The target was the BRCT domain of human DNA ligase 4: KISNIFEDVEFCVMSGTDSQPKPDLENRIAEFGGYIVQNPGPDTYCVIAGSENIRVKNIILSNKHDVVKPAWLLECFKTKSFVPWQPRFM

The starting antibody Fv, numbered sequentially along each chain, was: VH: QVQLVQSGAEVKKPGSSVKVSCKASGYTFTYGPVSWVRQAPGQGLEWMGRINPSRGTTNYAQKFQGRVTITADKSTSTAYMELSSLRSEDTAVYYCARPARSIVNVDVLAYWGQGTTVTVSS VL: QSVLTQPPSASGTPGQRVTISCSGSSSNIGDLYVNWYQQLPGTAPKLLIYDDNKRARGVPDRFSGSKSGTSASLAISGLQSEDEADYYCAAWDASLDAYVFGGGIKLTVL

Predicted complex (target, then binder):
């Protein structure tokens, strides 16, 4: 465990990128204290999506969860802090 | 060292309710959900639902919606599953199950209780 | 009818390699991880394989998992008598928002 900035924070990673695959993002979230579910629910902080697939499109249309790019996670990992969301991450 | 210890066997009449307990030890109780899975004699595994003990949020399989209530008591590290309006087909072994901290995906059922036999007969 | 489909039984002889299949859909195995559980007679299920192909703690190398499309497989090489058990695949189903099990497969070691 590298940090606890995500302690008690639930994420759902629906997709990654070629350089940041879904399993790698999930492992890094856990190293920073977070935990992973495979489908988002009411306790899910945000959904991480690196590429748009049918699941990602459907979750965006539902408007039930914030969908955030892996770049936001990478900035959190780099700075070891809970970085505020900005348009470039959404 | 992680243990999930369930309450003992129950014999119930149709129309009544049963409440099974699952006491967790050796593991942070608020990390990840507690799931309940049942298995009728000679049948397969059937997921009933789960609770997030940290927030109290529940998720029930549609088949059990309206009859199942899953709760958690953080002070005793114990989860409960209550099934109401029992019928003979609810005769089964009921298991609680939880993720391991070493497995990042909390949907994975890494630790299982010993099972509680519930028999519904007239 | 299980959301995940498994044959009801399989058999093999000691030393043989057997493969156990699990068929799902895009709402489960296709997009989400598959996990495998072993249940010895009279006991609680035990996690065997998680996240498609990772072995749980204490599981021998002769057990392996794989996935192609909406189908998953559990392979057991060097079959032993103690491998006689029921095997269940499982995955979260995004459409049902529920965890789903296959119907289970009874493996007999002859």
């Amino acid at each position: 465990k590298i940090s606890n900035i995500f302690e008690d924070v639930e994420f759902c990673v629906m997709s990654g990128t070629d350089s940041q695959p879904k399993p790698d993002l999930e492992n890094r979230i856990a190293e920073f204290g977070g935990y992973i579910v495979q489908n988002p629910g009411p306790d899910t902080y945000c959904v991480i999506a690196g590429s748009e697939n049918i699941r990602v499109k459907n979750i965006i249309l539902s408007n039930k969860h914030d969908v955030v790019k892996p770049a936001w996670l990478l900035e959190c990992f780099k700075t070891k802090s809970f970085v505020p969301w900005q348009p470039r991450f959404m | 060292q992680v243990q999930l210890v369930q309450s003992g066997a129950e014999v119930k009449k149709p129309g009544s309710s049963v409440k099974v307990s699952c006491k967790a030890s050796g593991y942070t109780f608020t990390y990840g959900p507690v799931s309940w899975v049942r298995q009728a004699p000679g049948q397969g595994l059937e997921w009933m639902g789960r609770i997030n003990p940290s927030r109290g949020t529940t998720n029930y399989a549609q088949k059990f919606q309206g009859r199942v209530t899953i709760t958690a008591d953080k002070s005793t590290s114990t989860a409960y599953m209550e099934l109401s309006s029992l019928r003979s087909e609810d005769t089964a072994v009921y298991y609680c199950a939880r993720p391991a901290r070493s497995i990042v995906n909390v949907d994975v059922l890494a630790y299982w209780g010993q099972g509680t036999t519930v028999t519904v007969s007239s | 009818q299980s959301v995940l489909t498994q044959p009801p039984s399989a058999s093999g002889t000691p030393g043989q390699r057997v493969t156990i299949s699990c068929s799902g859909s895009s709402s489960n195995i296709g997009d989400l991880y598959v996990n495998w559980y072993q249940q010895l007679p009279g006991t609680a299920p035990k996690l065997l394989i998680y996240d498609d192909n990772k072995r749980a703690r204490g599981v021998p190398d002769r057990f392996s998992g794989s996935k192609s499309g909406t189908s998953a497989s559990l392979a057991i090489s060097g079959l032993q008598s103690e491998d006689e058990a029921d095997y269940y695949c499982a995955a979260w189903d995004a459409s049902l928002d529920a965890y789903v099990f296959g119907g289970g497969i009874k493996l007999t070691v002859l």

All structures and binding effects described here were computed, and none was measured.

When VL D31R+A94W was introduced, predicted binding weakened, and the starting design was retained. VL Trp94 rested against target Arg55 and made a backbone hydrogen bond to target Asn39, residues the alanine had only grazed, while VL Arg31 merely brushed target Asn53. The loss of VH Arg101's salt bridge to target Glu7 may have outweighed these gains.

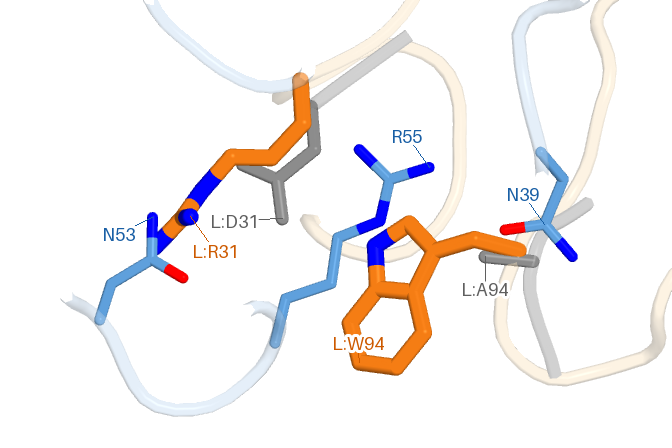
VL A94W+D31R near target Asn39, Asn53 and Arg55, with old side chains gray, new ones orange and target residues blue. Here and below, any dashes link polar atoms that lie close in one sampled model; the text goes by what most predictions agree on, which may be fewer bonds.

VH V104A with VL D31Y+L32N+D52N raised predicted binding and became the best design so far. VL Tyr31 lay against target Arg55, which the aspartate had scarcely reached, plausibly because an aromatic ring suits a flat guanidinium group. VH Ala104 gave up contact with target Ala30 but kept its main-chain hydrogen bond to target Ile36. VL Asn32 still met target Gln38, and VL position 52 made no lasting contact. No swap could be credited individually.

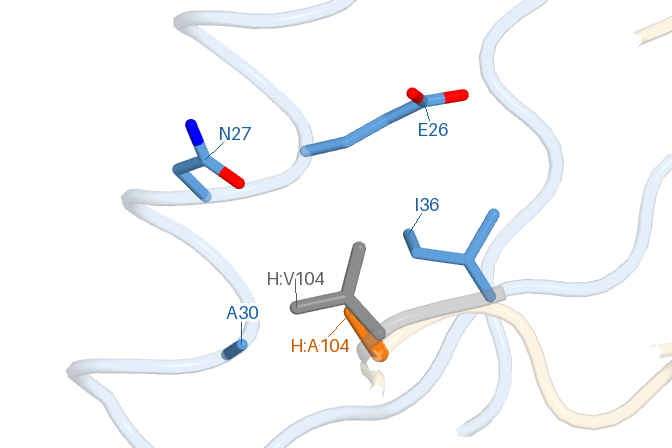
VH V104A beside target Glu26, Asn27, Ala30 and Ile36.

The computed affinity of the VH V106A variant came out about even with the best design so far, so valine stayed. Alanine preserved both the packing against target Tyr35 and the main-chain hydrogen bond to target Ile36, suggesting that valine's extra methyl groups were dispensable.

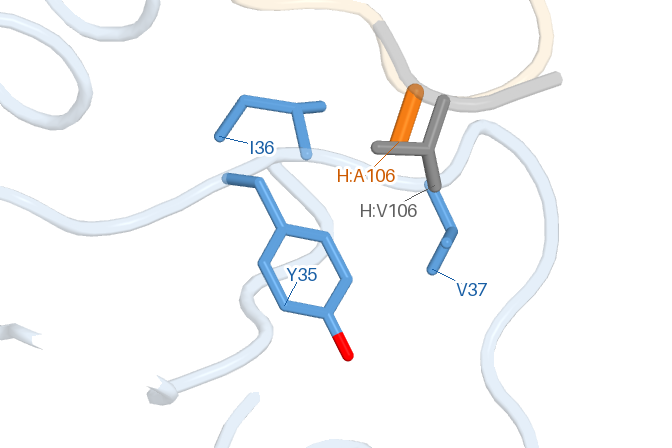
VH V106A beside target Tyr35, Ile36 and Val37.

With VL N32H introduced, modelled binding improved slightly, and the swap was carried forward. Asparagine had simply leaned on target Gln38. Histidine kept that contact, hydrogen-bonded to the same residue's backbone, and both touched and hydrogen-bonded to target Arg55. Its polar ring apparently suited this bridging role, although VL Asp97 lost its hydrogen bond to target Asn39.

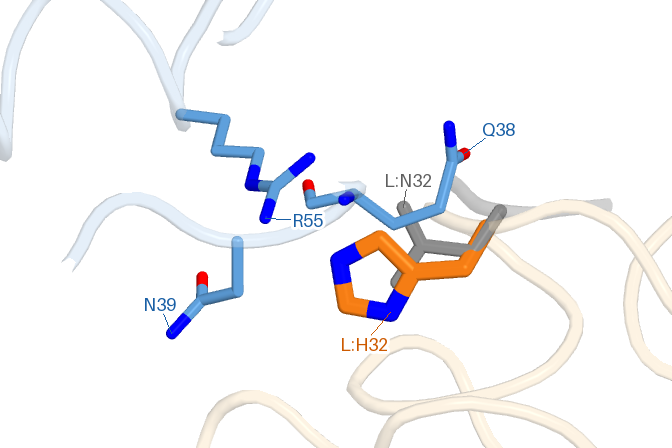
VL N32H among target Gln38, Asn39 and Arg55.

VL Y31D+H32N+Y33S+A94Y sent predicted binding far below the best design so far and was discarded. VL Tyr33 had covered target Lys22, Glu26 and Gln38 and hydrogen-bonded there, whereas serine held no stable contact. The histidine bridge also vanished, and VL Asp31 only skimmed target Arg55. New packing of VL Tyr94 against target Asn39 and Arg55 seemingly could not replace this grip.

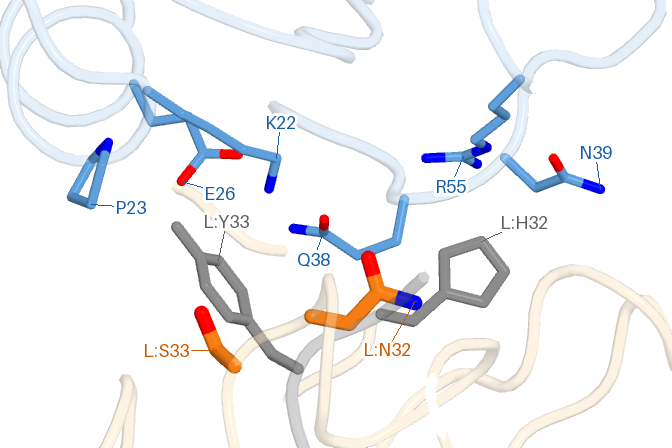
VL H32N+Y33S near target Lys22, Glu26, Gln38 and Arg55.

When VH T57H and VL Y31W+H32D+Y33S were introduced, predicted binding weakened greatly, and the swaps were dropped. The complex could not be modelled reliably, leaving the new contacts unknown. VH Thr57 had engaged target Pro42 and Asp43, so separate patches on both chains were probably disturbed at once.

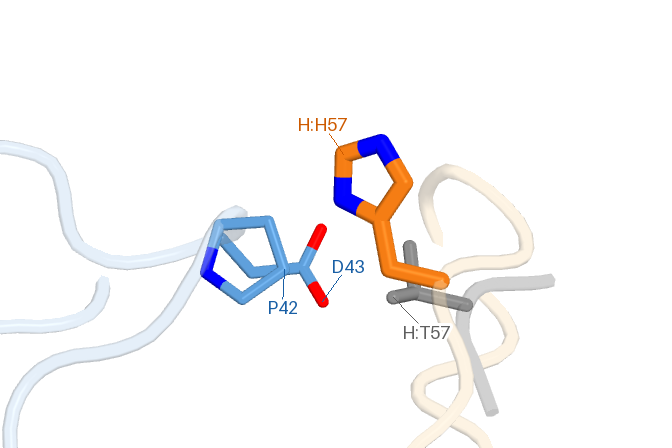
VH T57H with target Pro42 and Asp43.

The modelled affinity of VH S54K with VL W92T came out behind, and the pair was rejected. VH Lys54 formed a salt bridge with target Asp8, which serine had hardly touched, and VL Thr92 met target Gln38 as well as the tryptophan's partner, Asn39. Although VL Tyr33 lost its packing against target Glu26, the contacts did not clearly explain the decline.

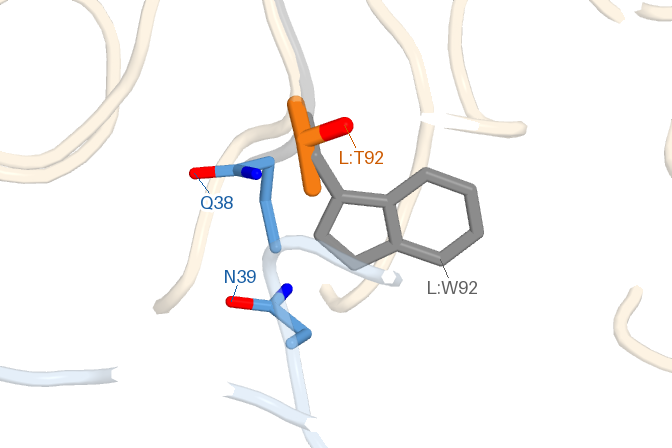
VL W92T beside target Gln38 and Asn39.

VH V34I+S54K left predicted binding essentially flat, and the best design so far stood. VH position 34 had no steady target contact with either side chain, while VH Lys54 again paired with target Asp8. Such a salt bridge may barely repay the cost of shedding water, or the swaps may have offset each other.

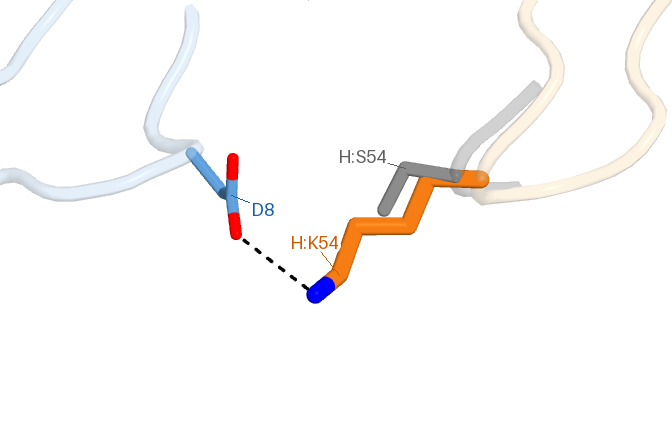
VH S54K beside target Asp8.

The expected affinity of the VH N52H+A104W variant fell far behind, and it was set aside. VH Asn52 had hydrogen-bonded to target Asp43, and VH Ala104 to the backbone of target Ile36. Tryptophan may have crowded that close main-chain pairing, but there was no trustworthy structure to confirm this.

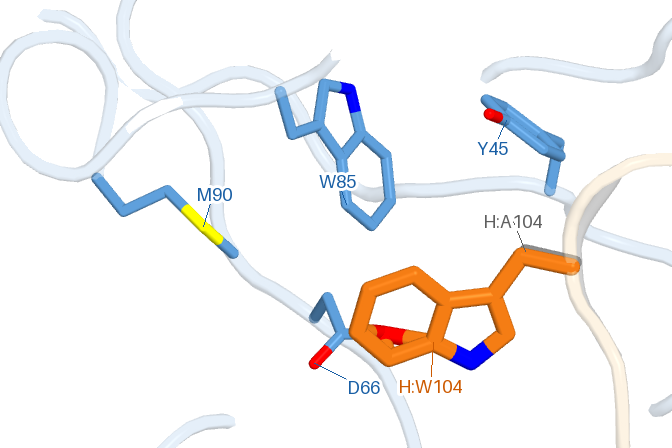
VH A104W, with the old binder laid onto the new pose, near target Tyr45, Asp66, Trp85 and Met90.

With VH T30H+N52I+A104W and VL Y33R introduced, computed binding weakened sharply, and nothing was kept. The binder's placement was again uncertain. VH Thr30 had only grazed target Asp8, so likelier causes were bulk at VH 104, an isoleucine unable to reproduce VH Asn52's hydrogen bond, or removal of the VL Tyr33 ring.

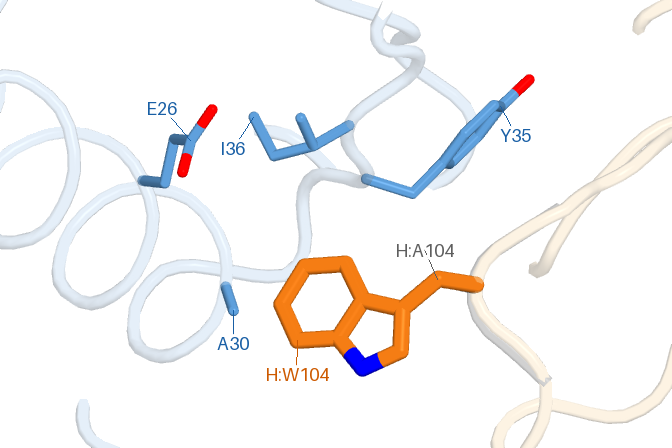
VH A104W, with the old binder laid onto the new pose, near target Glu26, Ala30, Tyr35 and Ile36.

VH V34I with VL W92T moved predicted binding up and became the best design so far. Where VL Trp92 had lain against target Asn39, the smaller threonine met target Gln38, and VL Asp97 regained its hydrogen bond to target Asn39, perhaps because room had opened. VH Ile34 had no persistent target contact. Neither swap had brought a gain alongside VH S54K, so their separate contributions remained unresolved.

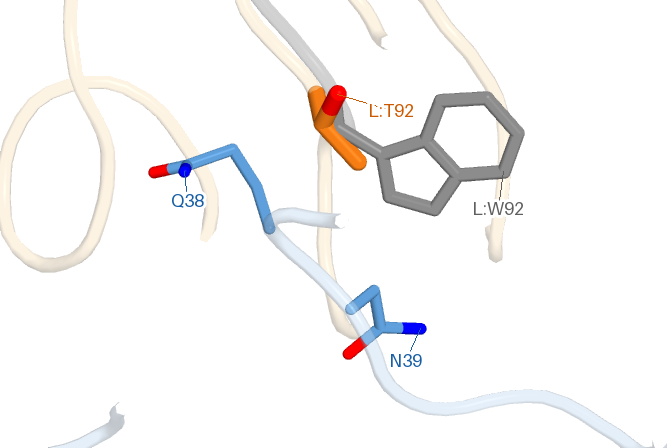
VL W92T with target Gln38 and Asn39.

The predicted affinity of VH V106I with VL T92W came out far behind, and both swaps were discarded. VH Ile106 kept valine's contacts and added target Val37. However, VL Trp92 shifted from target Gln38 back to Asn39, VL Asp97 lost its hydrogen bond, and VH Asp107 stopped packing against target Gln38, consistent with crowding around this loop.

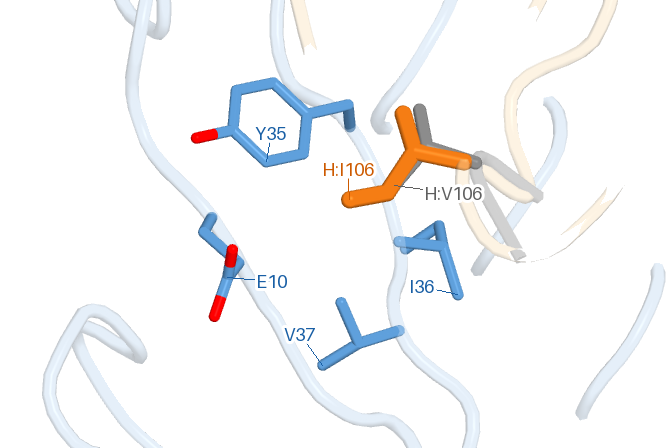
VH V106I near target Glu10, Tyr35, Ile36 and Val37.

When VH D107Y was introduced alone, modelled binding weakened greatly, so aspartate remained. It had touched target Gln38 and hydrogen-bonded to its backbone. Tyrosine lay across target Val37 and Gln38 and bonded to the Asn39 backbone instead. Meanwhile VL His32 lost packing against target Arg55, and VL Tyr33 against target Gln38, suggesting that the ring displaced neighbours which a short carboxylate accommodated.

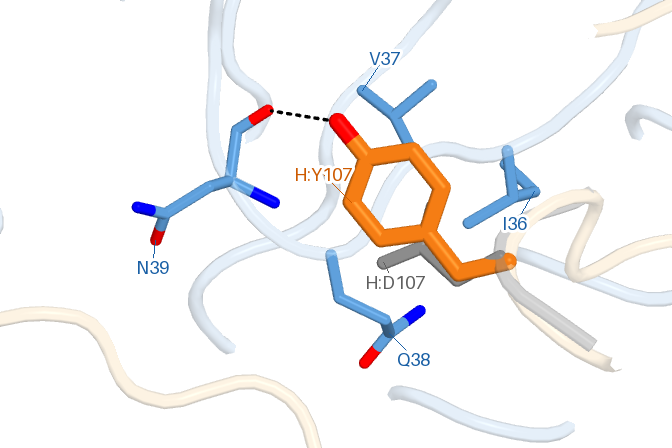
VH D107Y along target Ile36, Val37, Gln38 and Asn39.

VH N105Y with VL Y31D lowered predicted binding and was not adopted. VH Asn105 had touched only target Gln38, whereas tyrosine also reached target Ile36 and Val37 and hydrogen-bonded to target Lys22 and Glu26. VL Asp31 stayed against target Arg55 and added a salt bridge. Yet VH Asp107 lost its hold on target Gln38, which may have mattered more.

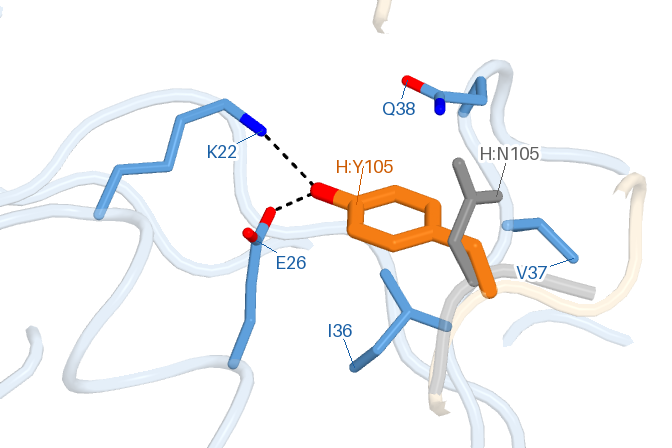
VH N105Y among target Lys22, Glu26, Ile36, Val37 and Gln38.

The computed affinity of VH A104I+N105T with VL T92W+A94Y trailed by a wide margin, and the variant was rejected. VH Ile104 added packing against target Glu26, Asn27 and Ala30, VH Thr105 still met target Gln38, and VL Tyr94 settled on target Arg55. Against this, VL Trp92 left target Gln38, VL His32 lost its bond to that residue's backbone, and VH Arg101 parted from target Glu7. Extra bulk had apparently cost polar contacts.

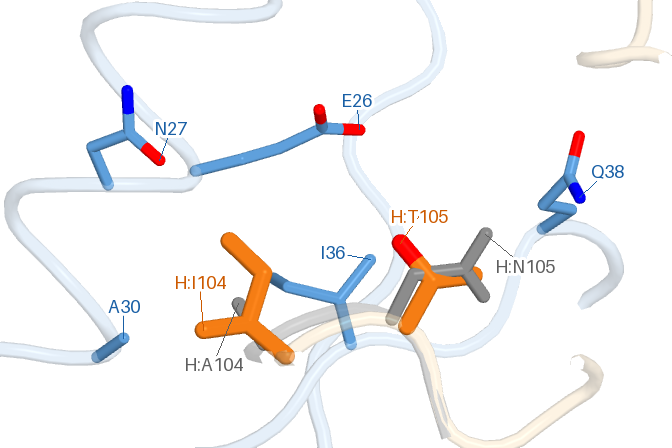
VH A104I+N105T near target Glu26, Asn27, Ala30, Ile36 and Gln38.

With VH T57N+V106F and VL H32S+D97N introduced, expected binding weakened, and the best design so far was unchanged. VH Asn57, VH Phe106 and VL Asn97 reproduced their predecessors' contacts. VL Ser32 retained only packing against target Gln38, making the lost histidine bridge a plausible, though unisolated, cause.

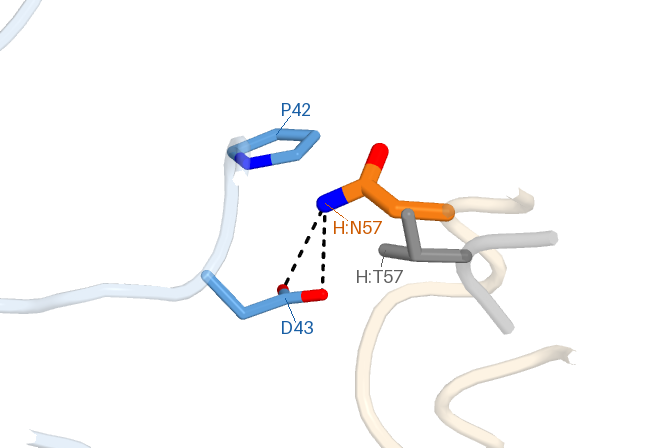
VH T57N beside target Pro42 and Asp43.

VH S54N+T57M with VL H32Q+D97N drove predicted binding steeply down and was dropped. VH Met57 still lay against target Pro42 and Asp43 but lacked threonine's hydroxyl, and neither it nor VH Asn52 now hydrogen-bonded to that aspartate. VL Gln32 scarcely reached target Gln38 and Arg55. These losses probably counted for more than VH Asn54, which brushed target Tyr35, or VL Asn97, which kept the bond to target Asn39.

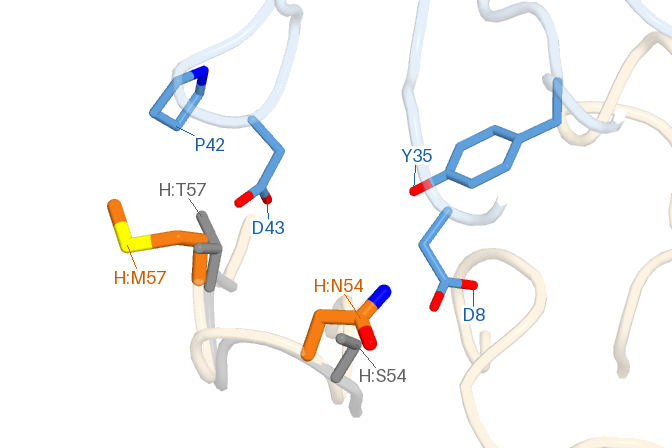
VH T57M+S54N near target Asp8, Tyr35, Pro42 and Asp43.

The best design overall carried VH V34I+V104A and VL D31Y+L32H+D52N+W92T. It was predicted to bind far better than the start, through a confidently modelled interface. Its sequence was: VH: QVQLVQSGAEVKKPGSSVKVSCKASGYTFTYGPISWVRQAPGQGLEWMGRINPSRGTTNYAQKFQGRVTITADKSTSTAYMELSSLRSEDTAVYYCARPARSIANVDVLAYWGQGTTVTVSS VL: QSVLTQPPSASGTPGQRVTISCSGSSSNIGYHYVNWYQQLPGTAPKLLIYDNNKRARGVPDRFSGSKSGTSASLAISGLQSEDEADYYCAATDASLDAYVFGGGIKLTVL

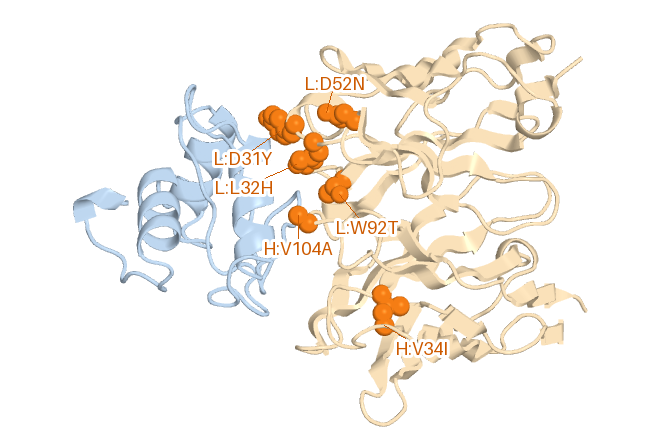
The final complex, with the target pale blue, the binder pale orange and side chains that differ from the start as orange spheres.

The predictions favored a binder built around the target loop from Tyr35 to Asn39. VH positions 104 and 106 paired their backbones with target Ile36 and suited compact side chains, with alanine at the former and valine or alanine at the latter. Target Gln38 was best surrounded by short polar residues, namely VH Asn105, VL Thr92 and especially VH Asp107, with VL Asp97 bonding to target Asn39. Rings were favored in CDR-L1, where VL Tyr31 lay on target Arg55, VL His32 bridged target Gln38 and Arg55, and VL Tyr33 covered target Lys22 and Glu26. Target Asp43 was best served by small hydrogen-bond donors at VH 52 and 57.

The predictions disfavored tyrosine at VH 107, along with combinations that enlarged VH 104 to 106 or VL 94, restored VL Trp92, or replaced VL His32 or Tyr33. Added packing and salt bridges were poor guides to predicted affinity, particularly when existing hydrogen bonds were lost in exchange.